# A nanobody against a Chryseobacterium HNH-family nuclease

How can a small binder hold a surface where hydrophobic side chains lie among polar and charged ones? This site, formed by helices and loops, needs nonpolar cover without leaving neighboring charges short of water or a partner. The target is a Chryseobacterium nuclease of the HNH/ENDO VII superfamily with a conserved AHH motif, possibly just one domain of it.

Target sequence: MAKEFEQAHHLIPIELITNQKVGEFIRKAINGGFEFNGKINAKWLKQFSSKFEHLKDGVHASHPQYTNRVVDFIENTVKTELGKSLSQVSKQEAKEVLEIVSQSLDEIITVNKNMKINDIIF

Starting nanobody: QVQLVESGGGLVQAGGSLRLSCAASGFTSDFVIMYWYRQAPGKEREWVAAIRTGNDRIEYADSVKGRFTISRDNAKNTVYLQMNSLKPEDTAVYYCYVHRRGGYWGQGTQVTVSA

Co-folded model of the target and the binder:
């Protein structure tokens, strides 16, 4: 129990709120009602599998490859779902896109539970 | 509806080769990643390789680098896995997977590598 202590992690990392490419979009989504600190954007690690022991703990852990892939994933999701650029979406659309992104990341991490977070491809 | 169909599995001696195919239908191939996973008896499913259809970005699990090659044919909406220098530990059911608003798996194709 104590040696496998778990923390909730942001599926969309907190450092992206100020990211040059997607930060404005994420802040727009939050203003549209996206619960960035809510359950939709949280995943408990190590509690579900010892295979996630390679994932970094806490909201301050470094996972630069994962974070960069999330940036691309947000942009691609806007294009795939809406056919728009990030700047063209409404607050409600931005909220909905981030909900899709969070749910997708949750599923993808679960499917790849035996991998380090930076190694998961998406 | 998304469908993935794997083929090309079989029995092969160690050191041999097989080529798997994953034929996909039911989605447009504008921007997706198609994955190969495998599951050996009594083990959890593990990732093997991935290819992004838009720019052919390719990644491999360390255990297969240099032996396996993933490729695609967008005209046929098909992804291939060329498996060379096969080892008994490569024995598994091989699955194709795509994530697009949810995860979709193929039925799997059995690969058996005899010593």
């Amino acid at each position: 129990m104590a040696k496998e202590f778990e923390q909730a992690h942001h599926l969309i990392p907190i450092e992206l709120i100020t990211n040059q490419k997607v930060g404005e979009f994420i802040r727009k989504a939050i203003n549209g009602g996206f619960e960035f600190n809510g359950k939709i954007n949280a995943k408990w690690l190590k509690q579900f599998s010892s295979k996630f022991e390679h994932l970094k703990d806490g909201v301050h852990a470094s996972h630069p490859q994962y974070t960069n892939r999330v940036v691309d994933f947000i942009e691609n999701t806007v294009k795939t779902e809406l056919g728009k650029s990030l700047s063209q979406v409404s607050k409600q659309e931005a909220k909905e896109v981030l909900e899709i992104v969070s749910q997708s990341l949750d599923e993808i991490i679960t499917v790849n539970k035996n991998m380090k977070i930076n190694d998961i491809i998406f | 509806q998304v469908q993935l169909v794997e083929s090309g599995g079989g029995l092969v001696q160690a050191g041999g080769s097989l080529r798997l195919s994953c034929a996909a239908s039911g989605f447009t191939s504008d921007f997706v990643i198609m994955y190969w996973y495998r599951q050996a008896p009594g083990k959890e499913r593990e990732w093997v390789a991935a290819i992004r259809t838009g720019n052919d970005r390719i990644e491999y699990a360390d255990s297969v680098k240099g032996r396996f090659t993933i490729s695609r044919d967008n005209a046929k909406n098909t992804v291939y896995l060329q498996m060379n220098s096969l080892k008994p530990e490569d024995t598994a059911v091989y699955y194709c997977y795509v994530h697009r608003r949810g995860g979709y798996w193929g039925q799997g194709t059995q690969v058996t590598v005899s010593a």

All structures and binding changes here are computed, and none is measured experimentally. Residues are numbered sequentially along each chain, not by an antibody convention. Mutations are always in the binder, and each variant is compared with the parent sequence, the best design up to that point.

## The binder's loops and the target's helices

What happens with V32M in CDR1 and G54V in CDR2, where neither original residue steadily touches the target? The pair gives a predicted gain and enters the parent sequence. M32 lies against target F73, T77 and T80, V54 meets target N76, and binder H99 switches its hydrogen bond from target E107 to S104. Added packing probably helps, though neither mutation can be credited alone.

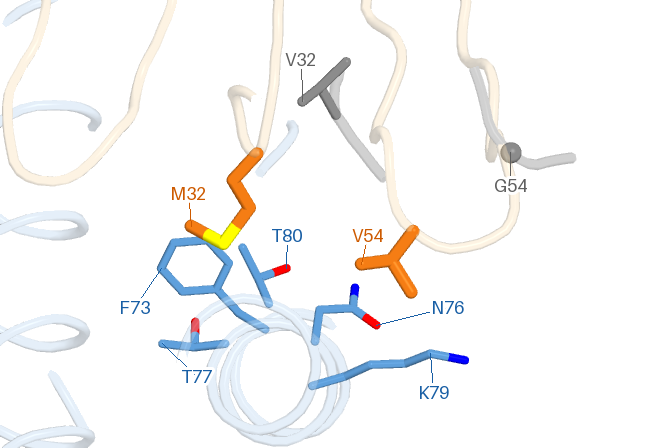
V32M and G54V near target F73, N76, T77, K79 and T80, with old side chains gray, new ones orange and target residues blue. The close-ups each come from a single predicted structure, whose polar contacts are dashed; only those that persist from model to model count as bonds in the text.

What about I33A with G102I, when I33 touches target F73 and F122 and G102 only grazes target E107? This variant is predicted to be deleterious. A33 has no steady contact, while I102 still only brushes E107. Lost aromatic cover is a plausible cause, but the mutations are not separated.

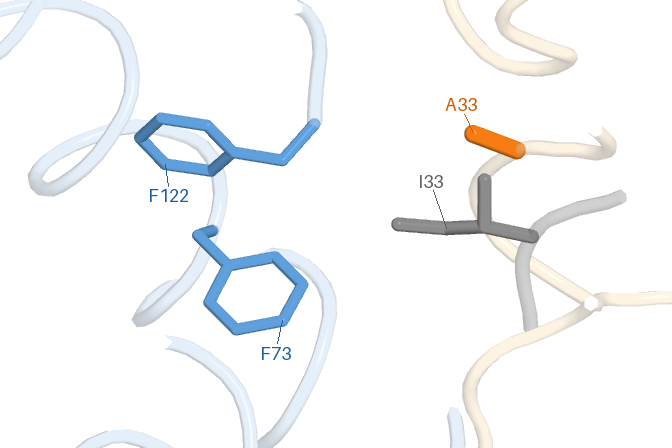
I33A near target F73 and F122.

How does V54Q fare, replacing the valine against target N76? It is predicted to be neutral, so valine stays. Q54 hydrogen-bonds to target T80 while binder M32 loses contact with that threonine, and the two changes may cancel.

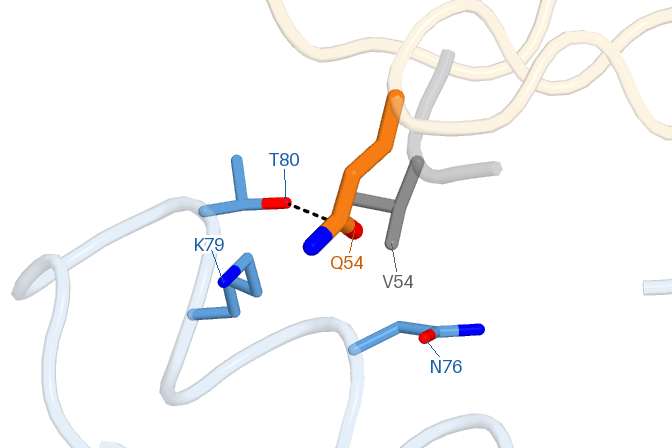
V54Q near target N76, K79 and T80.

What does Y97Q do to the CDR3 residue resting on target V111? Predicted binding is about the same, and tyrosine is retained. Q97 makes no steady contact, and binder H99 loses its hydrogen bond to target S104. Neither interaction seems essential here.

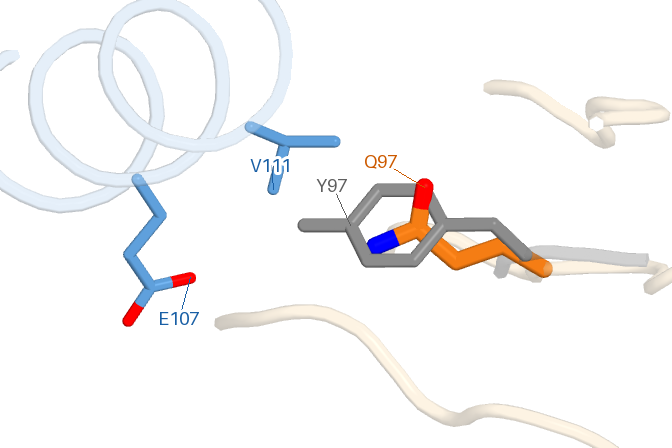
Y97Q near target E107 and V111.

What follows from M32F with Y35S, given that M32 covers target F73, T77 and T80 and Y35 touches target I121 and hydrogen-bonds to its backbone? The result is a large predicted loss. The complex cannot be modelled reliably, so the new contacts are unknown. A stiff ring at 32, a cavity at 35, or both could be responsible.

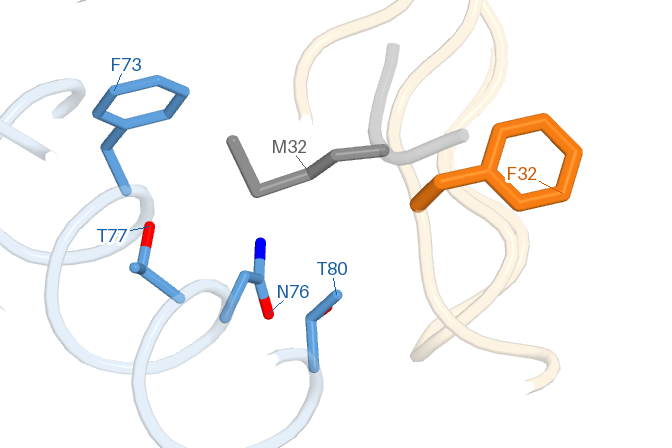
M32F near target F73, N76, T77 and T80.

And M32R with G102N, changing that same methionine and the glycine skimming target E107? Together they are predicted to be neutral and are not kept. R32 holds only target F73, N102 remains marginal, and binder V54 leaves target N76. Binder H99 trades its hydrogen bond to target S104 for one to E107. Arginine's long aliphatic stem may partly stand in for methionine.

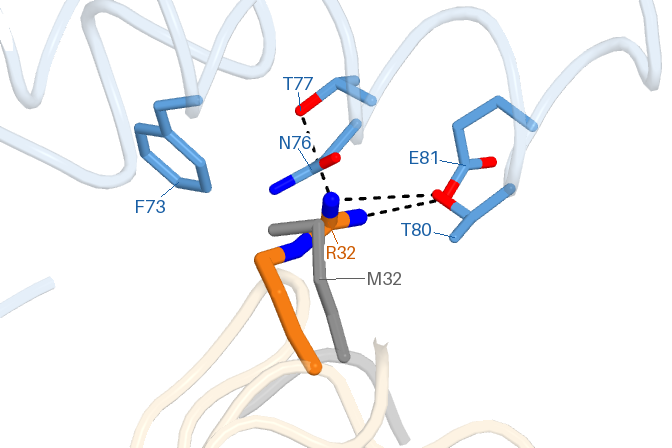
M32R near target F73, N76, T77, T80 and E81.

What comes of V54F with Y97H, at the residues touching target N76 and V111, respectively? A predicted loss follows. The binder's placement becomes uncertain, leaving no contacts to interpret. Since position 97 tolerated glutamine, the bulky F54 is a suspect, but histidine is not cleared.

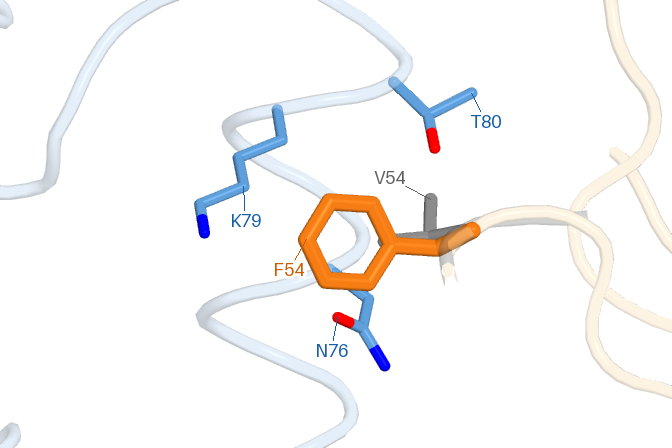
V54F near target N76, K79 and T80.

## CDR1 and the target's terminal loop

What does I33L do to the side chain touching target F73 and F122? It is predicted to be beneficial and is carried forward. L33 keeps F122 but gives up F73, and binder Y37 loses target V111. These contacts do not explain the gain, though leucine's different branching may fit better.

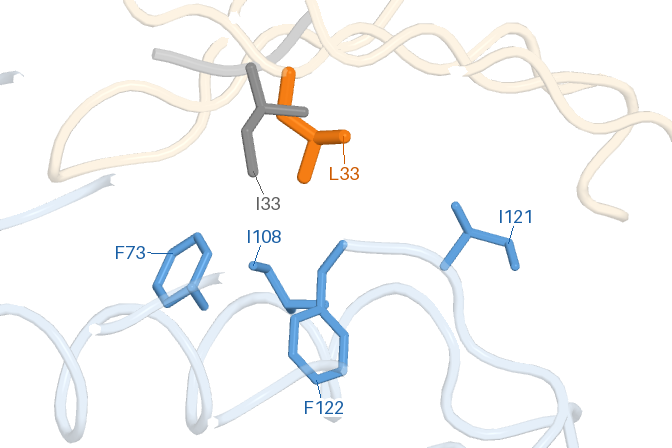
I33L near target F73, I108, I121 and F122.

How does Y35M affect the position that touches target I121 and hydrogen-bonds to its backbone? It brings a predicted gain and joins the parent sequence. M35 keeps the packing without the hydrogen bond. Binder E59 gains a salt bridge to target R69, although binder R52 also nears that positive charge, and binder R100 hydrogen-bonds to the backbone of target T80. Some packing on target F122, V111 and E107 is lost. The flexible methionine may let the binder settle into a better position.

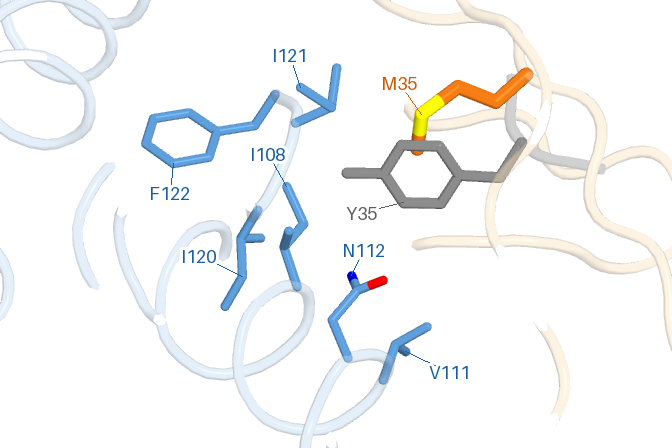
Y35M near target I108, V111, N112, I120, I121 and F122.

## The polar rim and the hydrophobic patch

What is the effect of R101N, where the CDR3 arginine touches target I100 and forms a salt bridge with target E81? It is predicted to be strongly deleterious. N101 keeps only I100. Short and uncharged, it cannot replace the ion pair, which likely accounts for the loss.

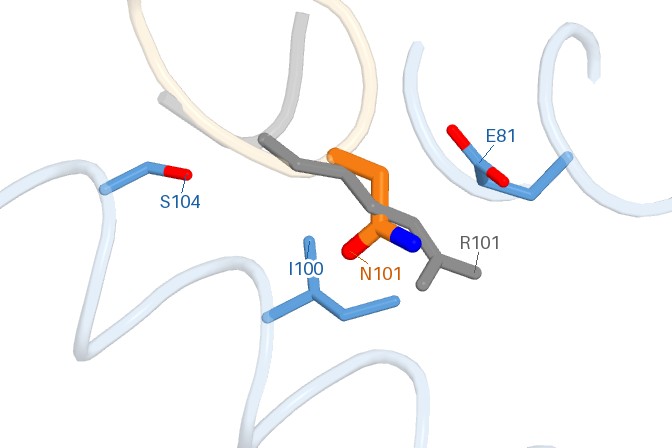
R101N near target E81, I100 and S104.

How about V54N, now that the valine touches both target N76 and K79? The outcome is a predicted loss. N54 meets only N76, and binder E59 loses its salt bridge to target R69. Polarity alone is an unlikely cause, since glutamine was tolerated in an earlier parent sequence; asparagine's short reach may matter.

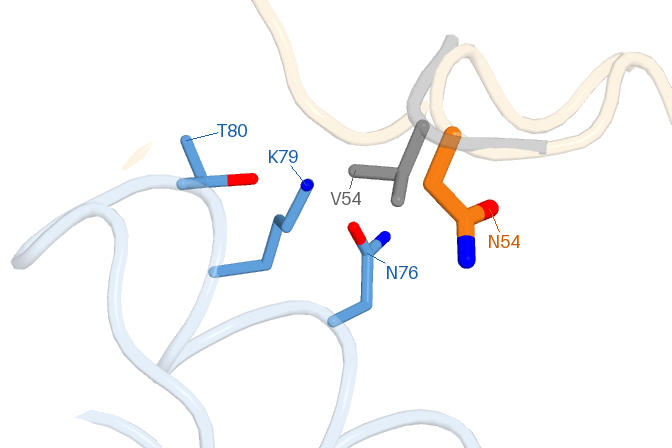
V54N near target N76, K79 and T80.

What happens when L33V replaces the leucine against target F122? Predicted binding falls sharply. No dependable arrangement of the complex emerges, but valine may be too short to cover the ring, in line with the alanine variant.

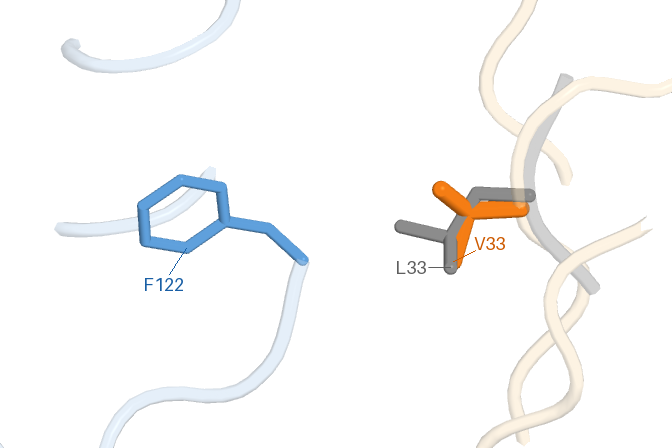
L33V near target F122.

What does G102R do on its own, at a glycine that scarcely meets target E107? It is predicted to be beneficial and is adopted. R102 makes only the same glancing contact, so the contacts offer no explanation. Longer-range attraction to the glutamate is possible, but no salt bridge appears.

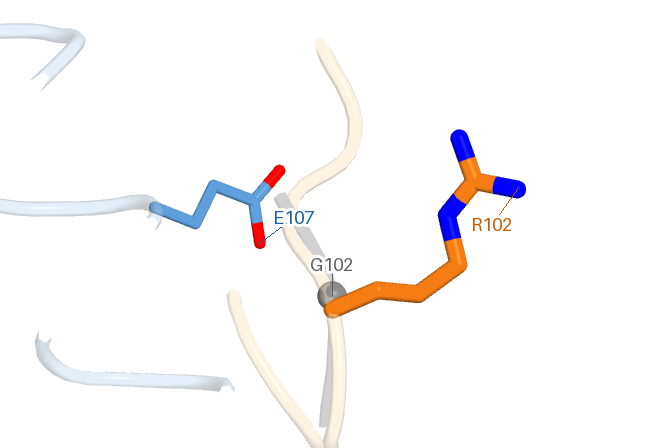
G102R near target E107.

What about R52L, when this CDR2 arginine sits near the like charge of target R69 and hydrogen-bonds to the backbone of target F122? The variant suffers a large predicted loss. Its binding geometry is unresolved. Leucine's side chain cannot donate a hydrogen bond, and that bond may be worth more than relief from repulsion.

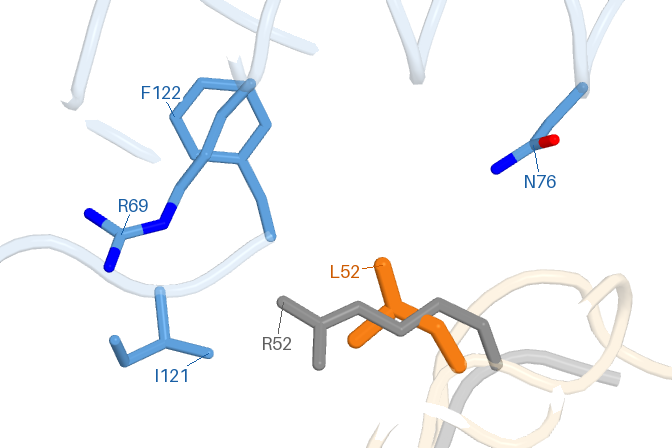
R52L near target R69, N76, I121 and F122.

How do L33F and G103S fare, with L33 on target F122 and the G103 backbone hydrogen-bonded to target E107? The combination is predicted to be deleterious. F33 adds target I108, S103 adds a side-chain hydrogen bond to E107, and binder Y97 regains target V111. These additions do not explain the loss; crowding by the ring or the loss of glycine's flexibility might.

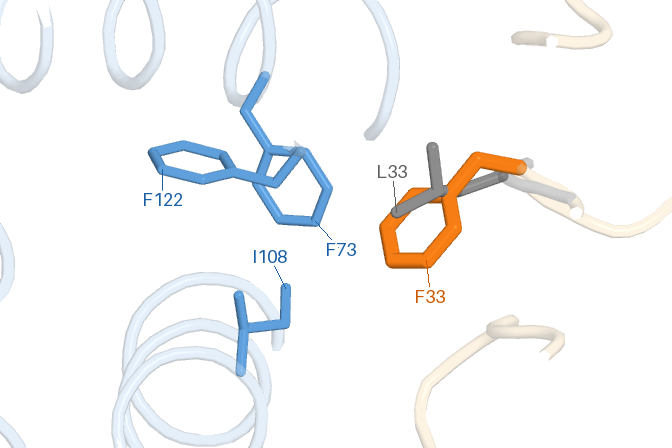
L33F near target F73, I108 and F122.

## The groove between the target's helices

What results from M32Y with H99V, when M32 spans target F73, N76, T77 and T80, and H99 touches target S104 and I108 and hydrogen-bonds to the serine? There is a large predicted loss. Y32 leaves N76, reaches target I100 and hydrogen-bonds to target E81, while V99 keeps only I108. Binder R100 loses its hydrogen bond to target T80. Either the intruding ring or the missing histidine could be at fault.

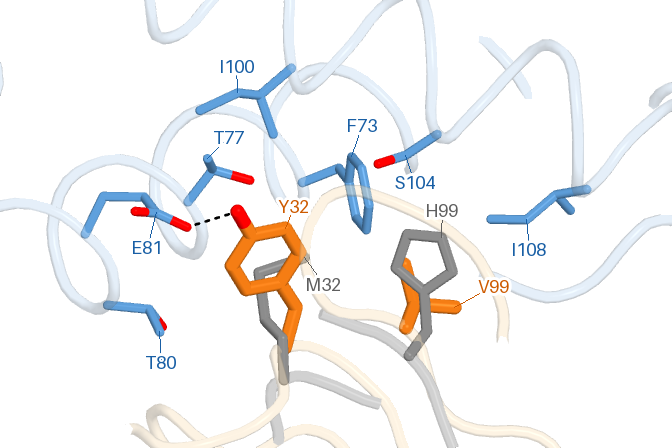
M32Y and H99V near target F73, T77, T80, E81, I100, S104 and I108.

What does M32W alone do in place of that methionine? It gives a predicted loss. W32 leaves target N76, reaches target E81 and I100, and hydrogen-bonds to target T80. However, binder V54 loses target K79, binder R100 loses packing on T80, and the salt bridge from binder E59 to target R69 breaks. The large ring probably shifts its neighbors out of place.

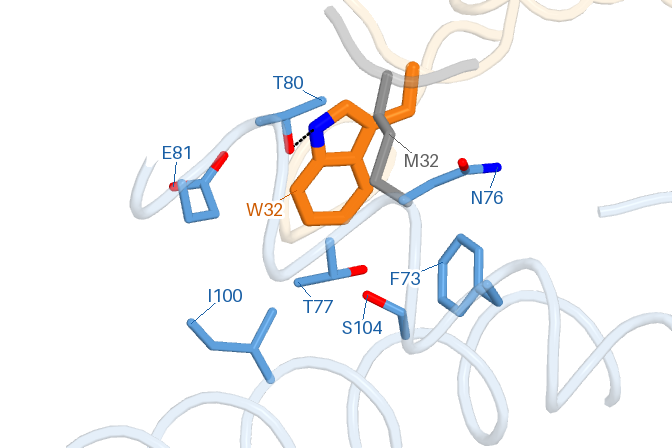
M32W near target F73, N76, T77, T80, E81, I100 and S104.

## The whole interface

The best design carries V32M, I33L, Y35M, G54V and G102R. It shows a large predicted gain over the start, with a confidently modelled interface.

Final nanobody: QVQLVESGGGLVQAGGSLRLSCAASGFTSDFMLMMWYRQAPGKEREWVAAIRTVNDRIEYADSVKGRFTISRDNAKNTVYLQMNSLKPEDTAVYYCYVHRRRGYWGQGTQVTVSA

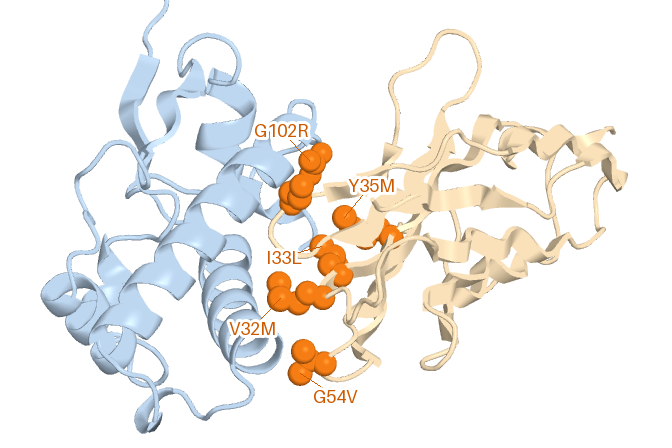
The final complex, with the target pale blue, the binder pale orange and side chains that differ from the start as orange spheres.

What does this target want from a binder? The predictions favor flexible or moderately sized nonpolar side chains: methionine at 32 across target F73 to T80, leucine at 33 on target F122, and valine at 54 beside target N76 and K79. They also favor methionine at 35 and arginine at 102, though neither makes a firm contact in the final model.

Among polar contacts, the predictions most clearly support binder R101 paired with target E81 and binder R52 bonded to the target F122 backbone. Binder E59 with target R69, R100 with target T80 and E81, and H99 with target S104 accompany them but are not tested alone. Framework residues Y37, W47 and W105 cover target N112, I121 and V111.

The predictions argue against replacing R52 or R101 with short, uncharged residues, shrinking position 33, or putting asparagine at 54. Aromatic rings introduced at 32, 33 and 54 all accompany predicted losses, although only M32W is isolated. On this surface, fit appears to matter more than extra contacts.